Side-chain swaps in a minibinder against an actinomycete DUF402 domain-containing protein

The site on this DUF402 domain-containing protein from Actinomycetes is chemically mixed. Its strands and loops place small and branched nonpolar side chains beside charged ones, and a helical binder must cover the first kind while accommodating the second. All structures here are models, and every effect on binding is predicted from them rather than measured.

Target sequence: MGRGGAVGAAGSGTERAALVAFRDHGFTPVAARLIDNLLYSDQIYHRHDGPRRYFWLIEEDVQLVYEPFGWRNEWYVDVVSFVSEDRGGLPLFTVHDRYLDLVVEGMGPTYRAVDLDEAGEALVSGSLNAHELRLALTATQRFTDAYLHRGAVFPPPAVARAFSADHDYPNWCEAAASPPS

Starting binder, 66 residues: MEKNLTPEQKQFLEQVKELVELFKKQASPAGIKLLVELQKEQVKAAFPDDPEFQELVEKYLDKFAQ

The two are predicted to dock like this:
């Protein structure tokens, strides 16, 4: 769950100012943009050569990042949950990791689940309770059915529309020719 | 501005400009001040070895904090 409050925007698809807080920034709020159920923000971490656009589908409980490591033509899809609050008149979304991750090759449909053992360890240790795991598995099933199974289109259309060519990163639609011929 | 920007710096600056335009339309003065503070932190984290670029971005942001 974790959907924010009702949207009172005048027009569907109007972009709104927002804030997001997630673990990679130590839960310190950063600027974000919100359009319908898509939240996104350009962030630079560690050894990245430039910004990476982080995408969150708030109603679908996932975070998506293309090429976080910069050389594999992969999307990382993290199952997450959201808590929303008002901060200075702006929606602030706090993102909590739910341990389940998918790695999608190129435009899909090939993907692999990763860190399933970590989700199991989290359940045993109590870092993740049974209810949270059930929601994470539900989100995983819904996401894979919507975007990866049976001829579905990946990345999600809302993400694809917000994935801008203004990044100098290799074109993710063309980055399947490794190794070089 | 006389500095030649790298492609990464151009991308960062363009993102900052887009955020400023969005926040100007929708955010309160407090929200605009918050944006400015956050972007100043981000440029220092993203480009720690380029104080000239940091200063360029900070000057741009200060213009909108008025």
């Amino acid at each position: 769950m974790g959907r924010g409050g009702a949207v009172g925007a005048a027009g569907s698809g109007t972009e709104r100012a927002a804030l997001v807080a997630f673990r990679d920034h130590g839960f310190t709020p950063v600027a974000a943009r919100l359009i319908d159920n898509l939240l996104y923000s350009d962030q630079i971490y560690h050894r990245h050569d430039g910004p990476r656009r982080y995408f969150w589908l708030i109603e679908e409980d996932v975070q998506l990042v293309y090429e976080p490591f910069g050389w594999r033509n992969e999307w990382y899809v993290d199952v997450v949950s959201f808590v929303s609050e008002d901060r200075g008149g702006l929606p602030l979304f706090t993102v909590h990791d739910r341990y389940l991750d998918l790695v999608v090759e190129g435009m899909g449909p090939t993907y692999r689940a990763v860190d399933l053992d970590e989700a199991g360890e989290a359940l045993v240790s109590g870092s993740l309770n049974a209810h949270e795991l059930r929601l994470a598995l539900t989100a995983t099933q819904r996401f894979t059915d919507a975007y990866l199974h049976r001829g579905a289109v990946f990345p999600p259309p809302a993400v694809a529309r917000a994935f801008s060519a203004d990044h100098d990163y290799p074109n993710w639609c063309e980055a399947a020719a490794s190794p070089p011929s | 501005m006389e500095k030649n920007l790298t492609p990464e710096q151009k991308q960062f600056l363009e993102q900052v400009k887009e955020l400023v335009e969005l926040f100007k339309k929708q955010a309160s003065p407090a929200g605009i001040k918050l944006l400015v503070e956050l972007q100043k932190e981000q440029v220092k984290a993203a480009f720690p070895d380029d104080p000239e670029f940091q200063e360029l971005v900070e000057k741009y942001l200060d213009k909108f904090a008025q």

Each variant carries one swap and is compared with the parent sequence, meaning the best design up to that point.

Predicted affinity for the target increases following the swap of binder Glu8 to Leu. In the first helix, the glutamate rests against target Gly50, whereas leucine meets target Ile44 and Pro51, nonpolar loop residues that probably suit a hydrocarbon better than an acid. Binder Ala27 also picks up target Leu90. Leu8 is carried forward.

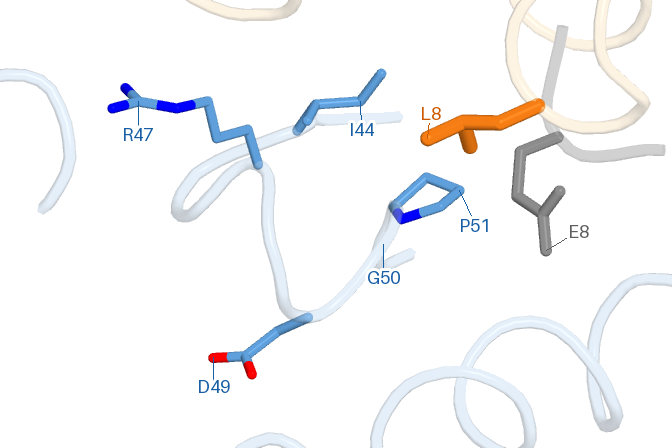
Glu8 to Leu near target Ile44, Gly50 and Pro51, with the old side chain gray, the new one orange and target residues blue. Dashes in these pictures mark polar contacts in a single prediction; a bond that most other predictions lack is treated as absent in the text.

Variant Leu22 to Phe behaves as an improved binder in the models. Both side chains reach from the first helix to target Glu15, Arg16, Ala17 and Arg33, but the flat ring may cover them more fully. Elsewhere, binder Gln15 gains target Ile44 and binder Gln42 gains target Val30, while binder Glu18 loses its salt bridge to target Arg33 and the Ala27 contact lapses. Phe22 joins the parent sequence.

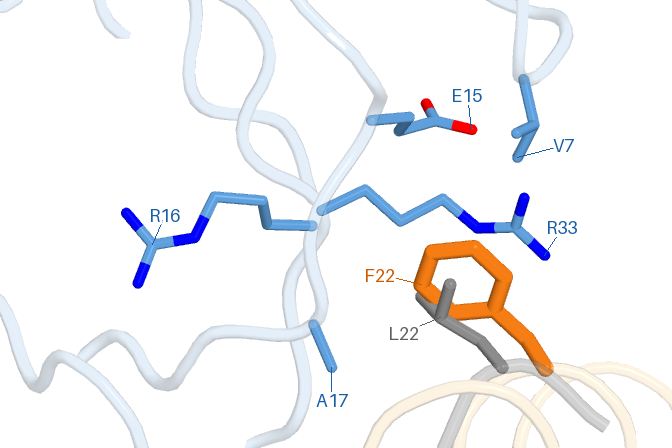
Leu22 to Phe beside target Glu15, Arg16, Ala17 and Arg33.

With Phe22 changed to Gln, the binder's hold is expected to loosen sharply. No reliable bound arrangement emerges, so the new contacts are unknown. Although the surrounding target residues are mostly charged, the ring probably uses their hydrocarbon portions, which a polar amide would cover poorly. Phe22 stays.

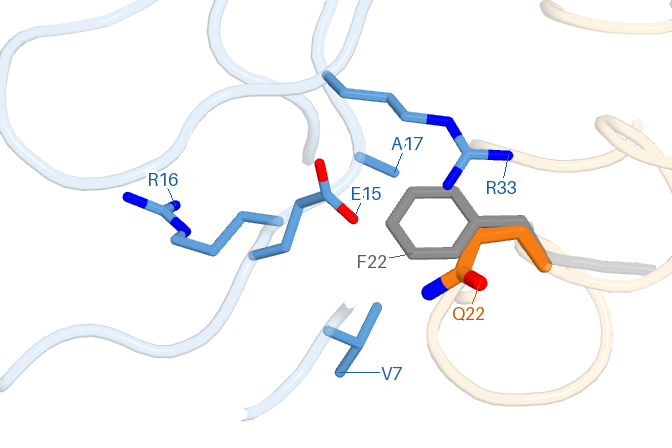
Phe22 to Gln, overlaid on the earlier design's pose, near target Glu15, Arg16, Ala17 and Arg33.

In comparison with the parent sequence, the binder carrying Phe12 to Gln shows a large predicted loss of affinity. This first-helix position touches target Ile44 with either residue. The likely difference is the quality of that contact, since an amide is a poor partner for isoleucine. The swap is dropped.

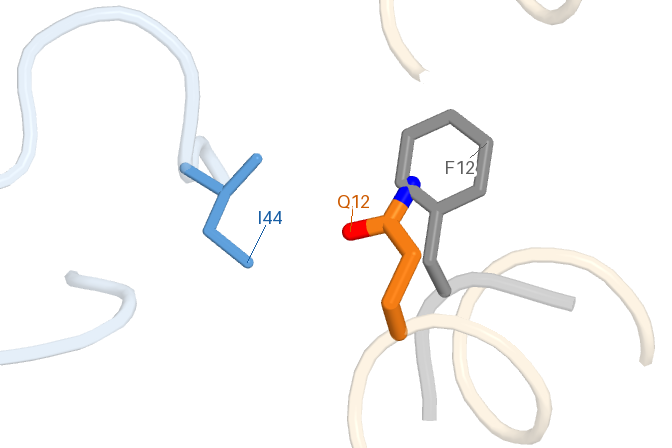
Phe12 to Gln beside target Ile44.

When Gln26 to Glu is put into the binder, computed affinity falls steeply. The first-helix glutamine hydrogen-bonds to the backbone of target Glu15 and Ala17 and lies against Arg16. Glutamate only grazes Glu15 and Ala17, and binder Gln11 loses target Pro51. The charged carboxylate cannot donate a hydrogen bond as the amide can, which plausibly explains the loss. Gln26 is retained.

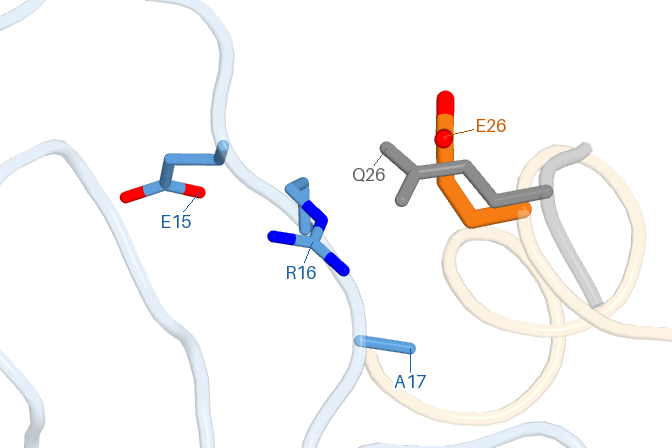
Gln26 to Glu near target Glu15, Arg16 and Ala17.

If the binder acquires Phe23 to Trp, the complex is predicted to be much less stable. From the first helix, the phenyl ring covers target Ala17, Ala31 and Leu90. The tryptophan variant cannot be placed with confidence, perhaps because its larger ring system does not fit this nonpolar patch. Phe23 remains.

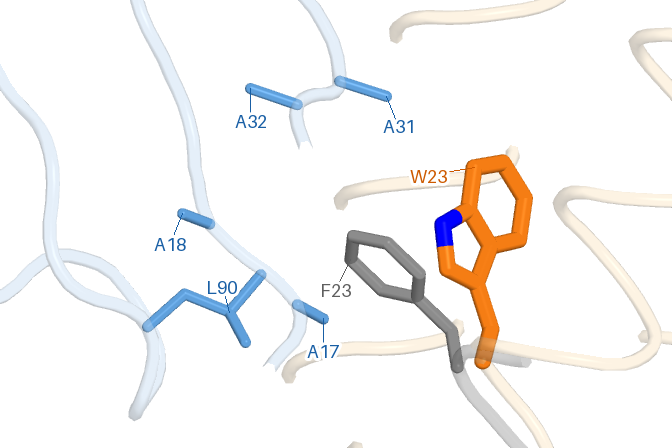
Phe23 to Trp near target Ala17, Ala31 and Leu90.

Modelled affinity decreases greatly following Phe22 to Tyr. The ring's contacts with target Glu15, Arg16, Ala17 and Arg33 give way to an uncertain binding arrangement. Only a hydroxyl has been added, suggesting that the ring tip lacks either room or a polar partner. The parent sequence is unchanged.

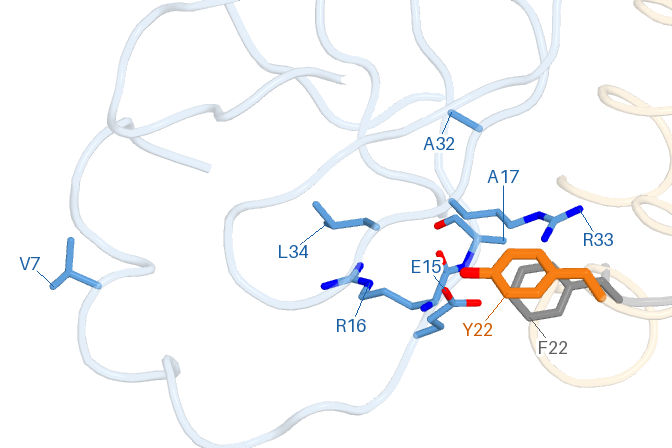
Phe22 to Tyr near target Glu15, Arg16, Ala17 and Arg33.

Variant Gln26 to Leu is predicted to be a severely compromised binder. The models settle on no dependable pose. Leucine is close to glutamine in size but cannot replace its hydrogen bonds to the target backbone at Glu15 and Ala17, the probable cause. It is not adopted.

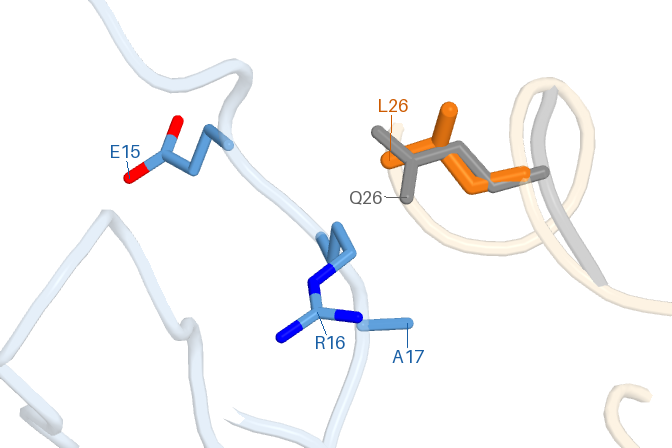
Gln26 to Leu near target Glu15, Arg16 and Ala17.

Provided Tyr60 to Lys is present, the binder's hold is expected to tighten. Neither residue, in the third helix, makes lasting contact with the target. Binder Leu8 even loses target Pro51, and binder Gln15 loses target Ile44, so the contacts do not explain the gain. Lys60 is carried forward.

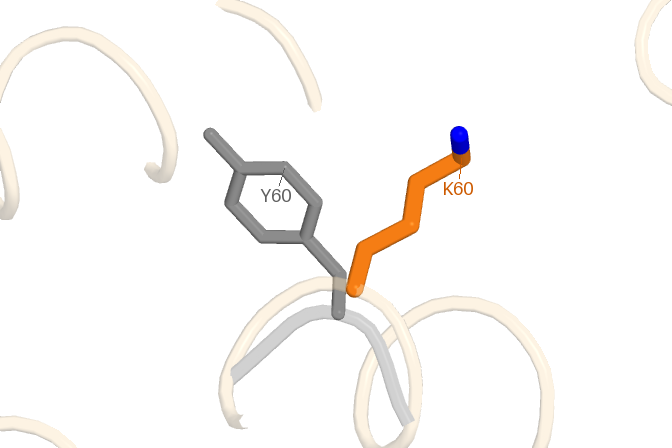
Tyr60 to Lys, with no target residue near enough to draw.

Relative to the parent sequence, the binder carrying Phe12 to Leu shows a loss of predicted affinity. Leucine keeps target Ile44 and adds Tyr45. The penalty is milder than with glutamine, suggesting that nonpolar character helps here and that the broad ring helps further. Phe12 is kept.

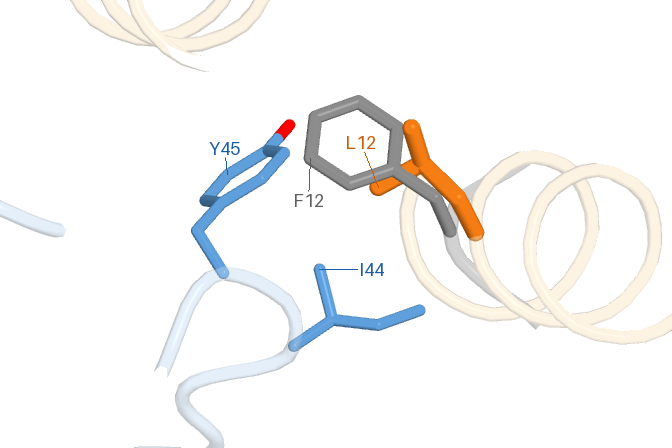
Phe12 to Leu beside target Ile44 and Tyr45.

When Lys3 to Glu is introduced, computed affinity holds about level. This loop position near the binder's N-terminus has no persistent target contact before or after, consistent with its tolerating a charge reversal. The parent sequence keeps Lys3.

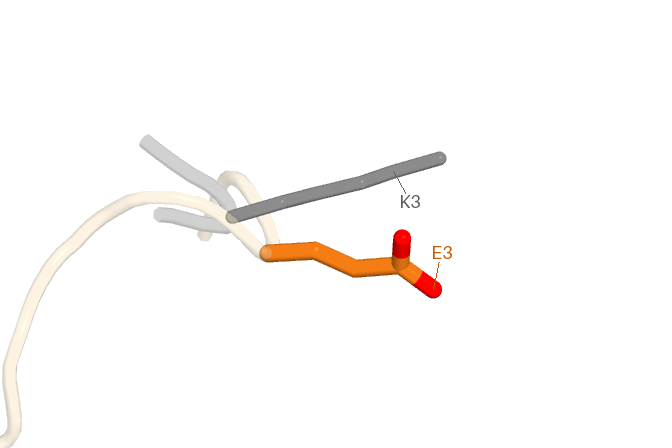
Lys3 to Glu, with no target residue within drawing range.

Assuming the binder acquires Gln15 to His, the modelled complex is about as stable as before. In the current parent sequence, this first-helix glutamine hydrogen-bonds to target Tyr169, whereas histidine merely brushes target Asp42. That bond appears to contribute little. Gln15 is left in place.

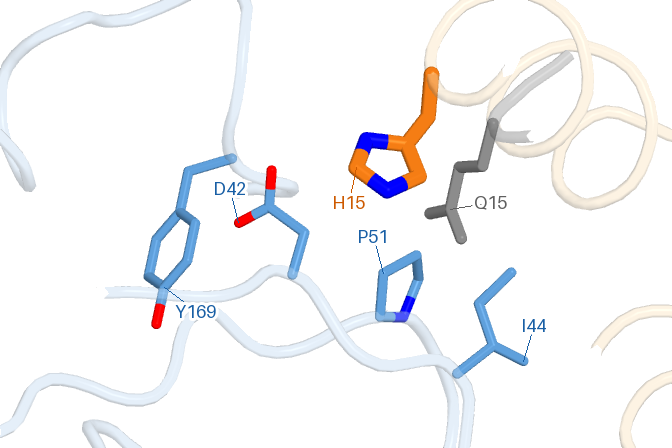
Gln15 to His near target Asp42 and Tyr169.

Predicted affinity decreases markedly following Gln26 to Phe. The ring leans on target Glu15 but gives up the backbone hydrogen bonds and the Arg16 contact. Together with the glutamate and leucine variants, this points to a need for the amide that bulk cannot meet. Gln26 stays.

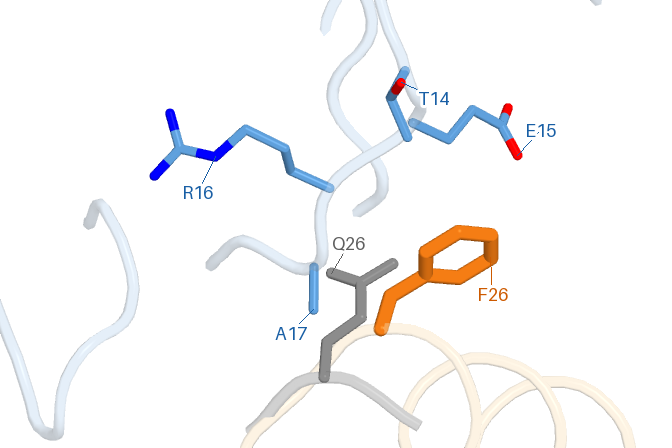
Gln26 to Phe near target Glu15, Arg16 and Ala17.

Variant Phe23 to Tyr behaves as a compromised binder in the models. Tyrosine retains target Ala17, Ala31 and Leu90 and forms a hydrogen bond to the backbone of target Ala18, but loses target Leu19, which phenylalanine now reaches. The new bond may not repay the cost of burying a hydroxyl. The swap is set aside.

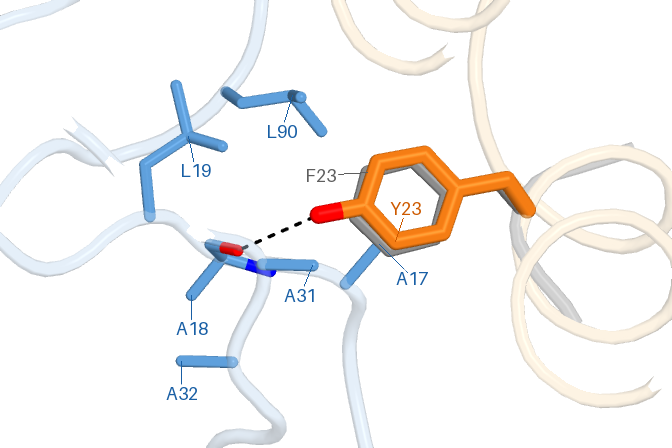
Phe23 to Tyr among target Ala17, Ala18, Leu19, Ala31 and Leu90.

With Leu38 changed to Met, the binder's hold is predicted to loosen greatly. Leucine, in the second helix, contacts target Leu19 and Pro29, and methionine extends this to Val30 and Ala31. The wider reach does not account for the result, though a long, flexible chain may be costly to fix in place. Methionine is not kept.

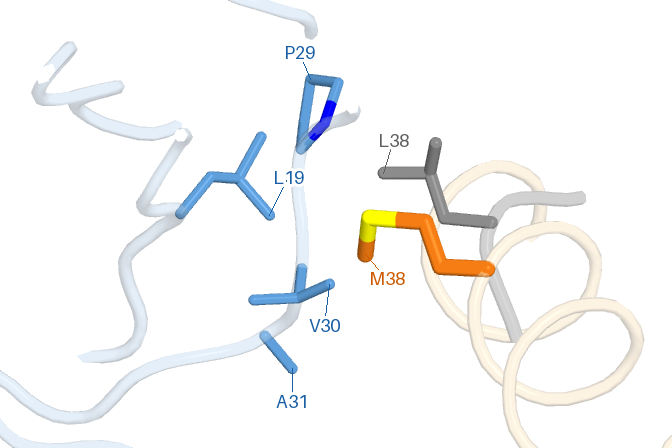
Leu38 to Met beside target Leu19, Pro29, Val30 and Ala31.

Compared with the parent sequence, the binder carrying Phe23 to Ile shows a large loss of computed affinity. It has no trustworthy bound pose. Isoleucine is nonpolar, but its shorter, branched shape probably cannot span target Ala17, Leu19, Ala31 and Leu90 as the ring does. Phe23 is retained.

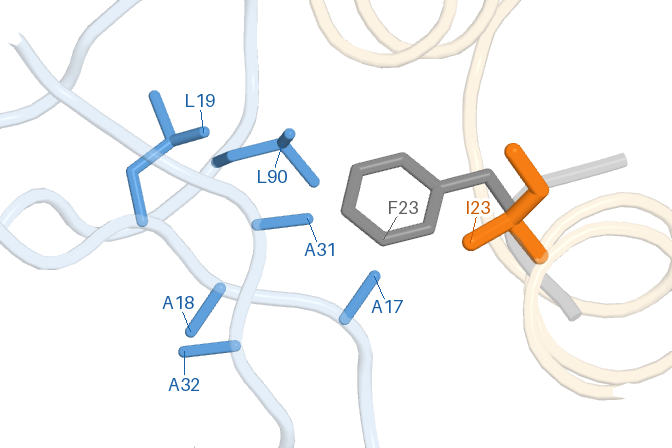
Phe23 to Ile near target Ala17, Leu19, Ala31 and Leu90.

When Leu38 to Ile is put into the binder, predicted affinity rises. Isoleucine keeps target Leu19 and Pro29 and adds Val30. Nearby, binder Gly31 gains a hydrogen bond between its backbone and that of target Gly88, and binder Leu34 meets target Leu19. Since methionine also reaches Val30, the benefit more likely comes from a compact shape that seats the second helix better. Ile38 enters the parent sequence.

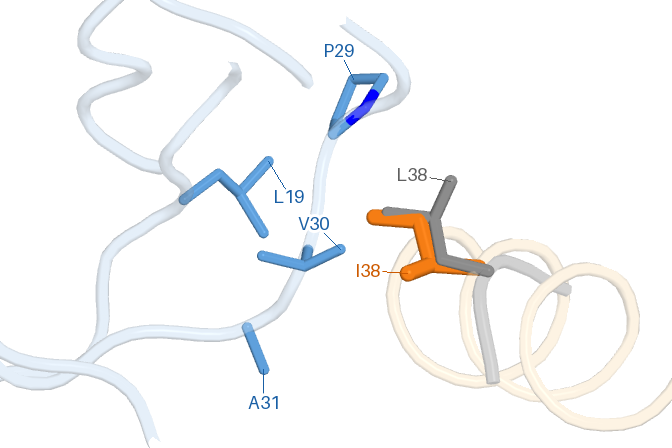
Leu38 to Ile beside target Leu19, Pro29 and Val30.

If the binder acquires Ala27 to Trp, the complex is expected to be less stable. The loop alanine hardly reaches target Leu90, while tryptophan lies against target Leu19 and Leu90 and hydrogen-bonds to the backbone of target Gly88. Binder Gln26 and Ala46 gain contact with target Ala17 and Ile44, respectively. However, binder Gly31 loses its bond to Gly88, and binder Leu34 loses target Leu19 and Arg87, so the bulky ring seems to displace better interactions. Ala27 stays.

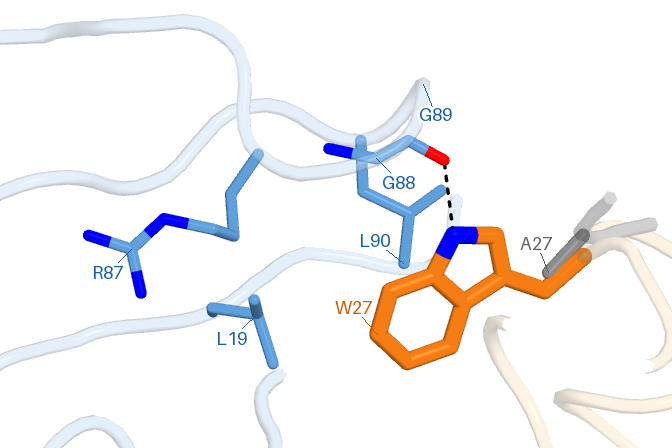
Ala27 to Trp near target Leu19, Arg87, Gly88 and Leu90.

The best design combines Glu8 to Leu, Leu22 to Phe, Tyr60 to Lys and Leu38 to Ile. It is predicted to bind far better than the starting design, with a confidently modelled interface.

Final sequence: MEKNLTPLQKQFLEQVKELVEFFKKQASPAGIKLLVEIQKEQVKAAFPDDPEFQELVEKKLDKFAQ

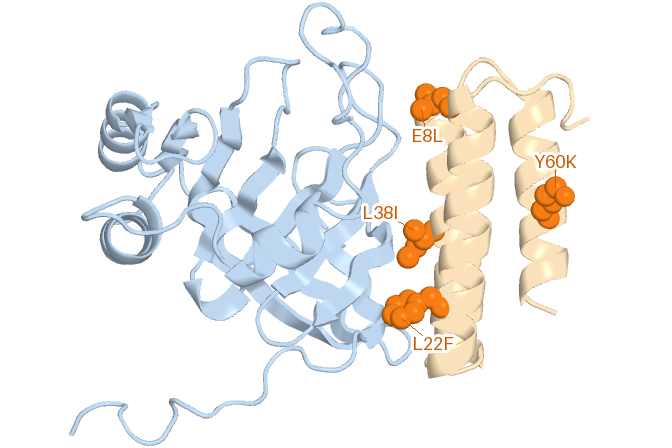
The whole final complex, with the target pale blue, the binder pale orange and side chains that differ from the start as orange spheres.

For this target, the predictions favor closely fitted nonpolar side chains around a polar anchor. On the binder's first helix, Leu8 and Phe12 cover target Ile44, Phe22 lies across target Glu15, Arg16, Ala17 and Arg33, and Phe23 fills the patch of target Ala17, Leu19, Ala31 and Leu90. Binder Gln26 is the anchor, bonding to the target backbone through its amide. On the second helix, compact Ile38 suits target Leu19, Pro29 and Val30, and a small residue at binder position 27 appears to leave room for Gly31 and Leu34 to engage. Binder positions 3 and 15 tolerate the swaps tried, and lysine is preferred to tyrosine at 60 for reasons the contacts leave open.

The predictions disfavor trading the binder's phenylalanines for polar or smaller residues, enlarging the rings at 22 or 23 even by a hydroxyl, or removing the amide at 26. They also disfavor methionine at 38 and tryptophan at 27, both of which touch more of the target yet weaken modelled binding.